Interviewer: The target is a bacterial chromosome partitioning protein: MSIVLVGGEKGGTGKTTLATNMAALLALEGKDVLLIDTDRQGTASFWAAVREEAEVEPRIASVQKFGKGLAGQVQDLANRYDEVIIDAGGRDSMELRYALGVCDRAYVPVQPFQFDIWTIRQMDELVSMAKGFNPKLQASIVLNRVSTNPVVREDKETREFFAGEGFEHLSIMEPILHERISFRKSARDGLSVTEWKQDKKASAEMNQFFREIYCG

The starting design is a 70-residue minibinder: MDEKEQEKVRRLKKQFAFQIKSFVARLGTIVQEAIEDGDFEDALELMKEVSEEQLEGLISGAEQLMEELR

Co-folded model of the target and the binder:
């Protein structure tokens, strides 16, 4: 059993795409998974509702949770599920801070084309503070929405820039996820890209990310 | 500025220039993939979203660079 956080301070990074796809892959492995949506926009909850209406199996349990009691609620719920995924983030999110206090691992999606070093530094500082009362916490950056254009080496450039900044608590993981329309199309049907089955590259990338988190 | 600050500014300038190059290349890639897939409506939506996000990122990057050069 583990509690995994997907999120960060910056919006639009694809956190919900990662969270929903991981939840689906866990469910496909026969795990009882809980997806906790802490975003007031409710994007993960909407995805789960579309999935339920479409009668897609396996079903994925989801709840929205907010507020100061979030960490305690997550800990209580974690005893009842095999895996918990928390979708948290956005500017000045208290839910992100609460989730960092309780999760085992945090995965922070970063998109190279929308670089914002101050947001990454804020995230590094949040992880540092959270380790003070959650010392088991491990946090990683995943490069997401990477360009497929071979002329632009977004992953290489971003990794080099990150290394030069000297962040203490964040490291960039090896798997990357590219910008692909299939993530949007699958989400409209309440599916993971793997269940949608029409983009082998997207499926392979998502599976590599999943294995790094749950099988490594 | 000391040498550490000068090097940080050089890296920020390089990243800002890279964002511009990436923006242009990314738009071209979206169009090319739409032609190959025949899915122009989704490609147009993606272009609009990426353009808005890229402009936000470029403005933020320019603000950071200007702050470092003050």
């Amino acid at each position: 059993m583990s509690i995994v956080l997907v999120g960060g301070e910056k919006g639009g990074t694809g956190k919900t795409t990662l969270a929903t796809n991981m939840a689906a892959l866990l469910a496909l492995e026969g795990k009882d998974v809980l997806l906790i949506d802490t975003d007031r926009q409710g994007t993960a909850s909407f995805w789960a509702a579309v999935r339920e209406e479409a009668e897609v199996e396996p079903r994925i349990a989801s709840v929205q949770k907010f507020g100061k009691g979030l960490a305690g609620q997550v800990q209580d719920l974690a005893n009842r599920y095999d895996e918990v995924i928390i979708d948290a983030g956005g500017r000045d999110s208290m839910e992100l801070r609460y989730a960092l206090g309780v999760c085992d691992r945090a995965y922070v999606p970063v998109q190279p084309f929308q670089f914002d070093i101050w947001t990454i530094r804020q995230m590094d500082e949040l992880v540092s503070m959270a380790k003070g009362f959650n010392p088991k916490l491990q946090a990683s950056i995943v490069l997401n929405r990477v360009s497929t254009n071979p002329v632009v080496r977004e992953d290489k450039e971003t990794r080099e820039f990150f290394a030069g900044e000297g962040f203490e608590h964040l490291s960039i993981m090896e798997p990357i996820l590219h910008e692909r329309i299939s993530f949007r199309k699958s989400a409209r049907d309440g599916l993971s890209v793997t269940e949608w089955k029409q983009d082998k590259k997207a499926s392979a990338e998502m599976n590599q990310f999943f294995r790094e988190i749950y099988c490594g | 500025m000391d040498e550490k600050e000068q090097e940080k500014v050089r890296r920020l300038k390089k990243q800002f220039a890279f964002q511009i190059k990436s923006f242009v290349a990314r738009l071209g890639t979206i169009v090319q993939e739409a032609i190959e897939d025949g899915d122009f409506e989704d490609a147009l939506e993606l272009m609009k979203e990426v353009s808005e996000e890229q402009l936000e990122g470029l403005i933020s990057g320019a603000e950071q660079l200007m702050e470092e050069l003050r």

How does it sit?

Designer: Helix 1 runs along the target's Phe113, Phe115, Glu154 and Phe161, while helix 2 brings acidic side chains to its Arg145, Arg184 and Arg188. All structures and binding effects here are model predictions, so experiments might disagree. Residues numbered below 100 are the binder's unless I say otherwise; the rest are the target's.

Interviewer: Arg26 forms salt bridges with Glu154 and Glu179, Glu33 hydrogen-bonds to Thr148, and Glu56 grazes Gln114. Should we expect R26Y/E33Y/E56L to improve binding?

Designer: No, expect a decline. No reliable binding position emerges, and any of the three swaps could be responsible.

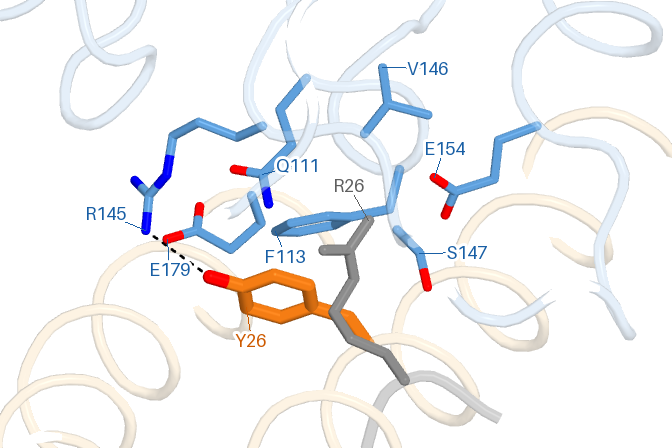
R26Y near the target's Phe113, Glu154 and Glu179, with the old side chain gray, the new orange and target residues blue. In every panel, a dashed line is a polar contact in that particular model; the text counts only contacts that most of the models share.

Interviewer: Does E56Q alone, at that light Gln114 contact, outperform the incumbent, our best design so far?

Designer: No, it is predicted to be on par. Gln56 makes no lasting contact, suggesting the charge matters little in this pose.

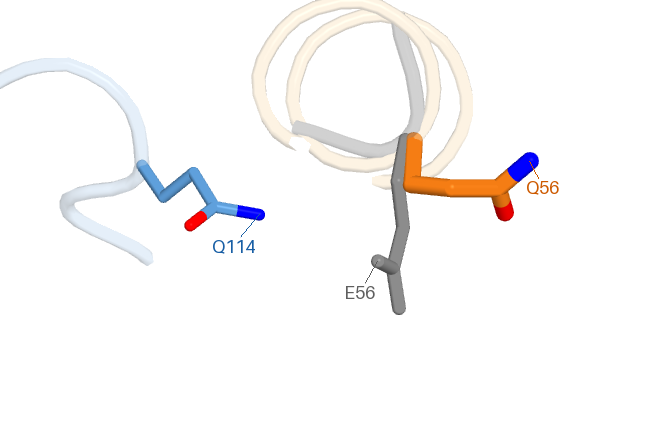
E56Q beside the target's Gln114.

Interviewer: Leu12 brushes Phe115 and Ile117. What's the likely effect of L12H?

Designer: Likely no real change. His12 meets Phe161 and hydrogen-bonds to Glu165, but losses elsewhere may offset that.

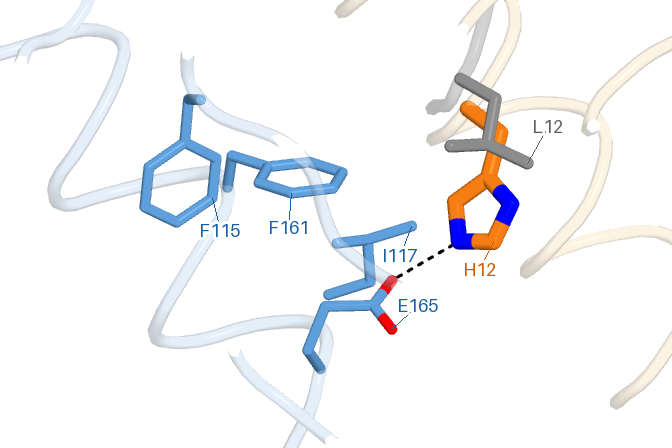
L12H among the target's Phe115, Ile117, Phe161 and Glu165.

Interviewer: Will L12V, at the same spot, engage the target more strongly?

Designer: No, about as strongly, by prediction. Val12 only skims Trp118; this position seems peripheral.

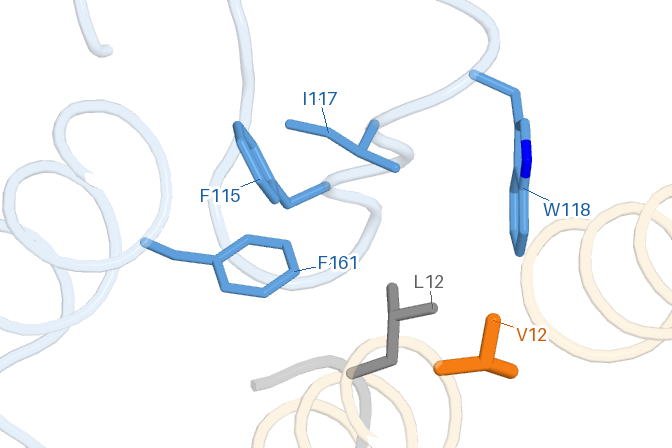
L12V near the target's Phe115, Ile117 and Trp118.

Interviewer: Glu33 bonds to Thr148, Asp39 pairs with Lys185, and Glu49 with Arg184. Would you keep or drop E33L/D39H/E49R?

Designer: Drop it; predicted binding suffers badly, with no dependable pose. Removing two acids and adding arginine beside a positive patch plausibly causes repulsion.

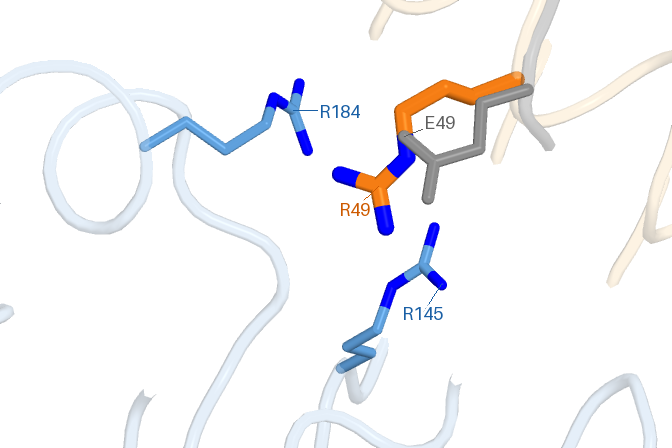
E49R by the target's Arg145 and Arg184.

Interviewer: Leu12 grazes Phe115, Gln15 rests against Phe115 and Phe161, and Arg26 bridges two glutamates. Is binding gained or reduced with L12E/Q15N/R26A?

Designer: Sharply reduced in the model, which cannot place the binder confidently. Shortening two contacting side chains may leave gaps, though the swaps can't be separated.

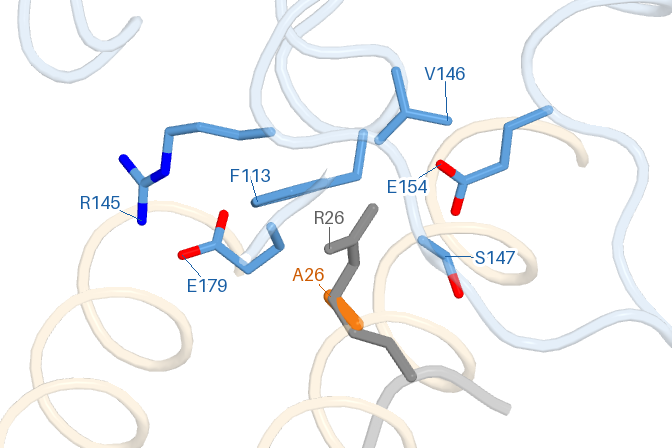
R26A near the target's Phe113, Glu154 and Glu179.

Interviewer: Arg11 pairs with Glu165, Phe18 lies against Glu154 and Glu157, and Glu33 bonds to Thr148. Should we expect improvement from R11K/F18L/E33Q?

Designer: Yes, improvement is expected, making this the incumbent. Lys11 keeps the salt bridge, Leu18 touches Phe113 and Glu157, and Gln33 brushes Ile181. Leucine may fit more easily, but the credit belongs to the set.

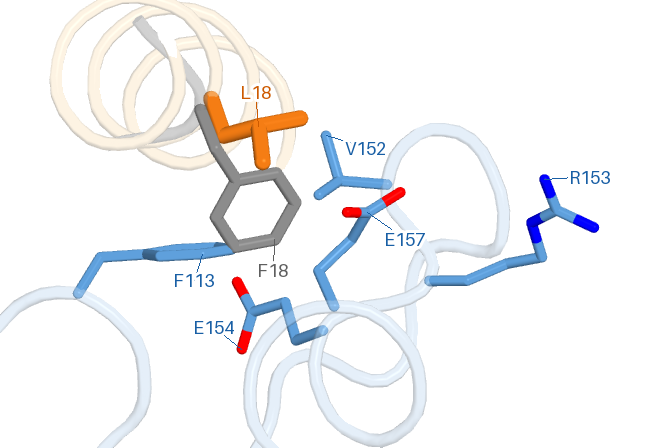
F18L among the target's Phe113, Glu154 and Glu157.

Interviewer: Ala43, in helix 2, just reaches Ile181. Does A43G outperform the incumbent?

Designer: No, it underperforms in the prediction. The faint contact remains, while Thr29 loses its hydrogen bond to Asn149. Glycine may loosen the helix.

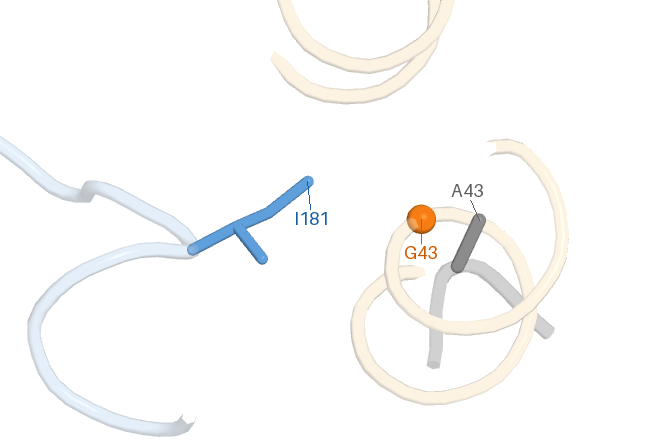
A43G beside the target's Ile181.

Interviewer: Arg26 still bridges Glu154 and Glu179 and bonds to Arg145's backbone. What's the likely effect of R26T?

Designer: Likely a gain, and it carries forward. Thr26 nestles against Phe113 and Glu179, the binder shifts, and Gln15 bonds to Ile117's backbone. Those salt bridges were dispensable; a compact side chain may seat the helix better. The earlier alanine came with other swaps, so smallness alone is untested.

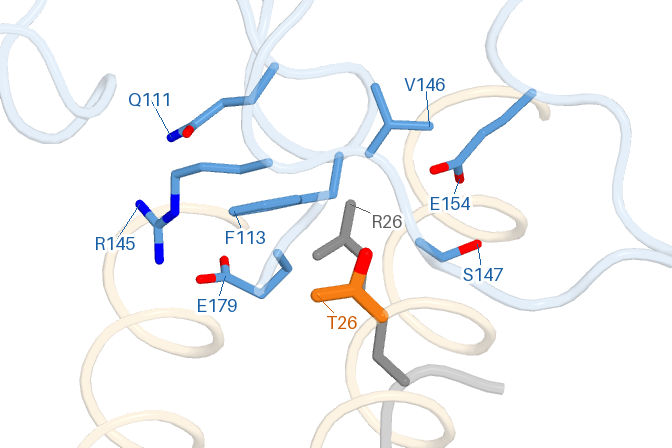
R26T near the target's Phe113, Arg145, Glu154 and Glu179.

Interviewer: Asp42 pairs with Arg188, Glu53 with Arg145, Gln54 touches Phe113, and Glu67 has no steady partner. Will D42T/E53H/Q54T/E67H engage more strongly?

Designer: Yes, more strongly, the model says, so all four stay. Thr42 lies against Ile181 and Arg184 and hydrogen-bonds to Arg188. His53 fits against the target's Gly12, Phe113 and Gln114, Thr54 bonds to Phe113's backbone, and His67 stays free. Closer packing may outweigh the lost salt bridges.

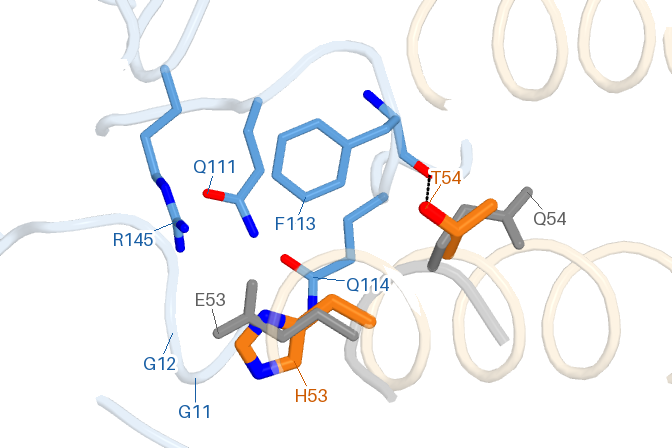
E53H/Q54T near the target's Gly12, Phe113, Gln114 and Arg145.

Interviewer: Lys14 touches Phe161, Leu18 sits among Phe115, Glu154, Glu157 and Thr158, and Asp37 pairs with Lys185. Keep or drop K14R/L18K/D37N?

Designer: Drop it; computed binding falls steeply and the pose is uncertain. Burying lysine's charge at position 18 could be costly, as could neutralizing Asp37.

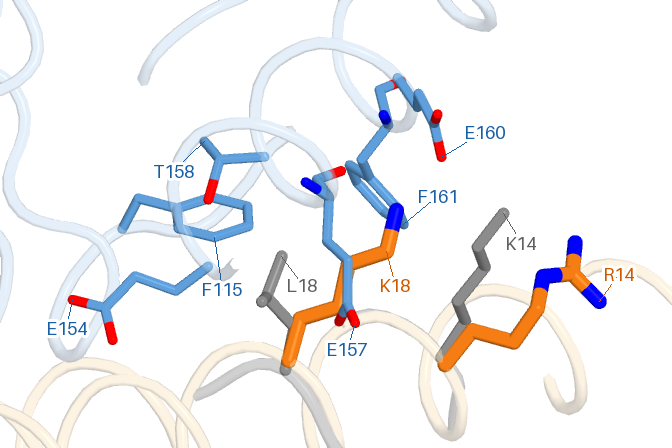
L18K/K14R laid onto the earlier design's pose, near the target's Phe115, Glu154, Glu157 and Phe161.

Interviewer: Lys14 meets Phe161, Ile30 meets Glu179, Glu45 pairs with Arg184 and Arg188, and Leu46 covers Ile181. Is binding gained or reduced with K14R/I30V/E45T/L46D?

Designer: Greatly reduced, by prediction, with no trustworthy pose. I suspect the charge placed against nonpolar Ile181 and the removal of Glu45, though K14R also features in both of these steep declines.

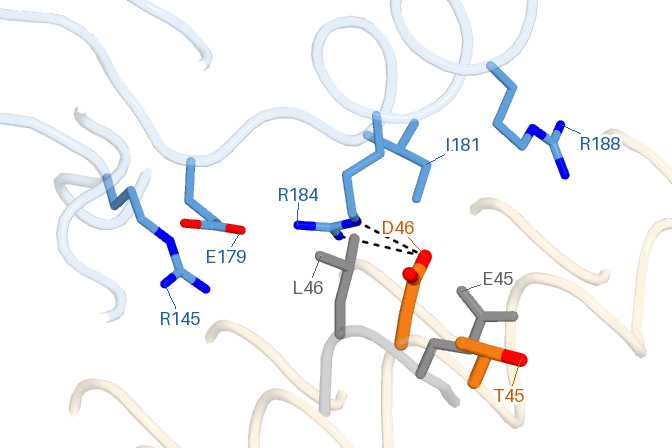
L46D/E45T near the target's Ile181, Arg184 and Arg188.

Interviewer: Gln64 leans on Trp118. Should we expect Q64G to help?

Designer: Yes, expect improvement; it becomes the incumbent. Gly64 hardly reaches Trp118, but Leu18 gains Phe161, Ser22 bonds to Phe113's backbone, and His53 to the backbone of the target's Gly12. Removing the side chain may let the helices settle differently.

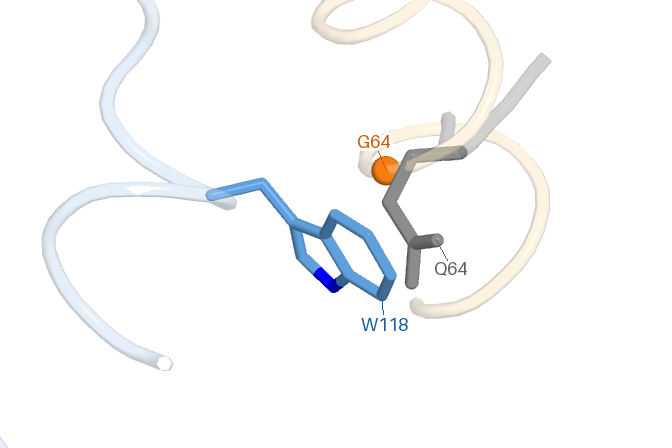
Q64G beside the target's Trp118.

Interviewer: Phe23 has only a glancing contact with Phe113. Does F23A outperform the incumbent?

Designer: No, it is predicted to underperform. Ala23 still grazes Phe113, but Ser22 loses its bond there and Thr26 its packing. The ring may brace its neighbors.

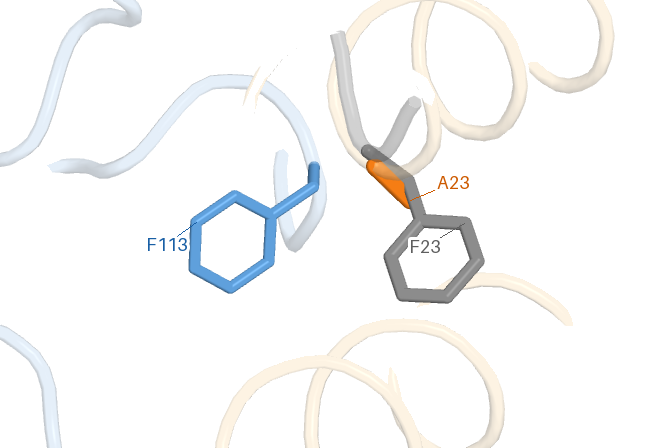
F23A beside the target's Phe113.

Interviewer: Leu18 now touches Glu154, Glu157, Thr158 and Phe161, Lys21 pairs with Glu157, and Asp37 with Lys185. What's the likely effect of L18Y/K21A/D37S?

Designer: Likely a loss. Tyr18 reaches further and hydrogen-bonds to Thr158 and Glu154's backbone, but Ala21 loses contact and Ser37 merely brushes Ile181. The missing salt bridges may outweigh tyrosine's additions.

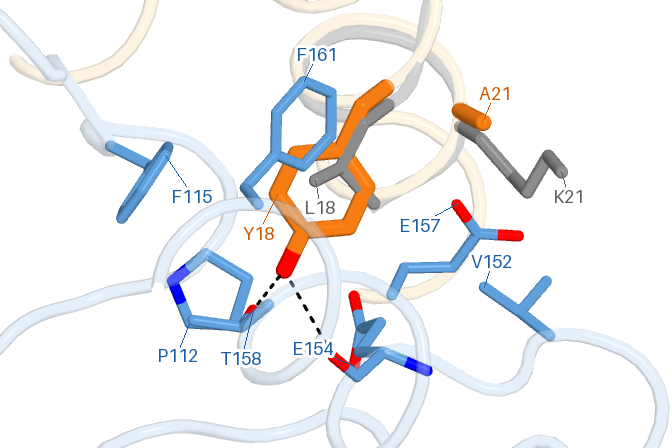
L18Y/K21A near the target's Phe115, Glu154, Glu157, Thr158 and Phe161.

Interviewer: Lys14 touches Phe161, Leu46 touches Ile181 and Arg184, and Gly64 skims Trp118. Glu56 now pairs with the target's Lys10 and bonds to Gln114. Will K14Q/L46F/E56V/G64N engage more strongly?

Designer: No, far less strongly in the model. Gln14 and Phe46 keep the same partners, Asn64 meets Trp118 and bonds to Asp116, and Val56 loses contact. Glu56 may matter more now that it has a charged partner, and a side chain at 64 may undo the earlier settling.

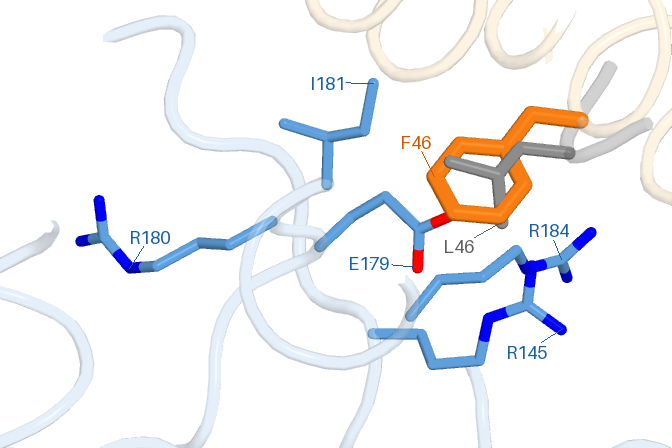
L46F near the target's Glu179, Ile181 and Arg184.

Interviewer: Lys21 pairs with Glu157, Thr42 bonds to Arg188, and Glu56 pairs with the target's Lys10. Keep or drop K21F/T42I/E56D?

Designer: Drop it; predicted binding suffers heavily. Phe21 finds no steady partner, Ile42 still packs but cannot make threonine's hydrogen bond, and Asp56 scarcely reaches that lysine. Each swap gives up a polar link, which probably adds up.

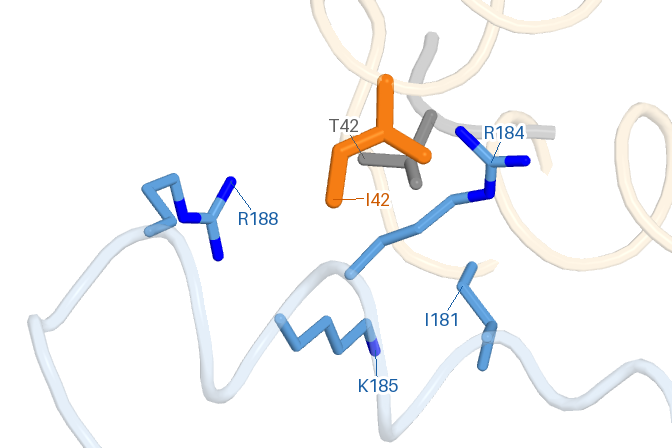
T42I among the target's Ile181, Arg184, Lys185 and Arg188.

Interviewer: Which design comes out best?

Designer: The one carrying R11K/F18L/R26T/E33Q/D42T/E53H/Q54T/Q64G/E67H. It is predicted to bind far better than the start, with a confidently modelled interface: MDEKEQEKVRKLKKQFALQIKSFVATLGTIVQQAIEDGDFETALELMKEVSEHTLEGLISGAEGLMHELR

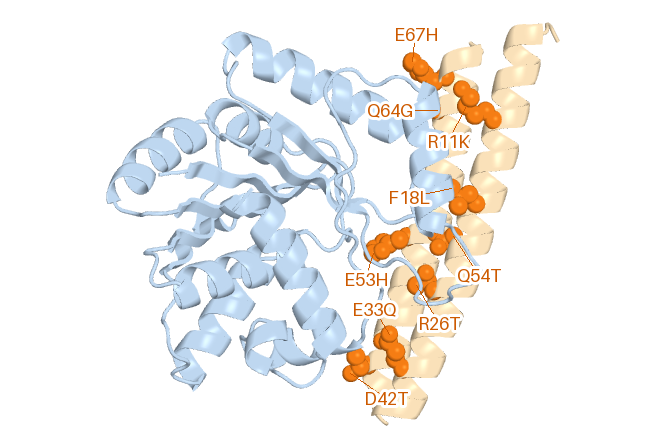
The final complex, with the target pale blue, the binder pale orange and side chains that differ from the start as orange spheres.

Interviewer: What does this target want from a binder?

Designer: The predictions favor close packing around Phe113, supplied by Ser22, Thr26, Val50, His53 and Thr54, with Phe23 in support. They favor leucine at 18 by Phe161 and at 46 by Ile181, threonine at 42, and glycine at 64.

Around that, they favor matched charges: Lys11 and Lys21 facing Glu165 and Glu157; Asp37, Asp39, Glu45 and Glu49 facing the basic patch of Lys185, Arg184 and Arg188; and Glu56, long enough to reach the target's Lys10. Position 12 tolerates histidine or valine.

They argue against a long arginine at 26, glycine at 43 and trimming Phe23. Judging only from combined swaps, they also disfavor charges at 18 or 46 and stripping away the surrounding salt bridges.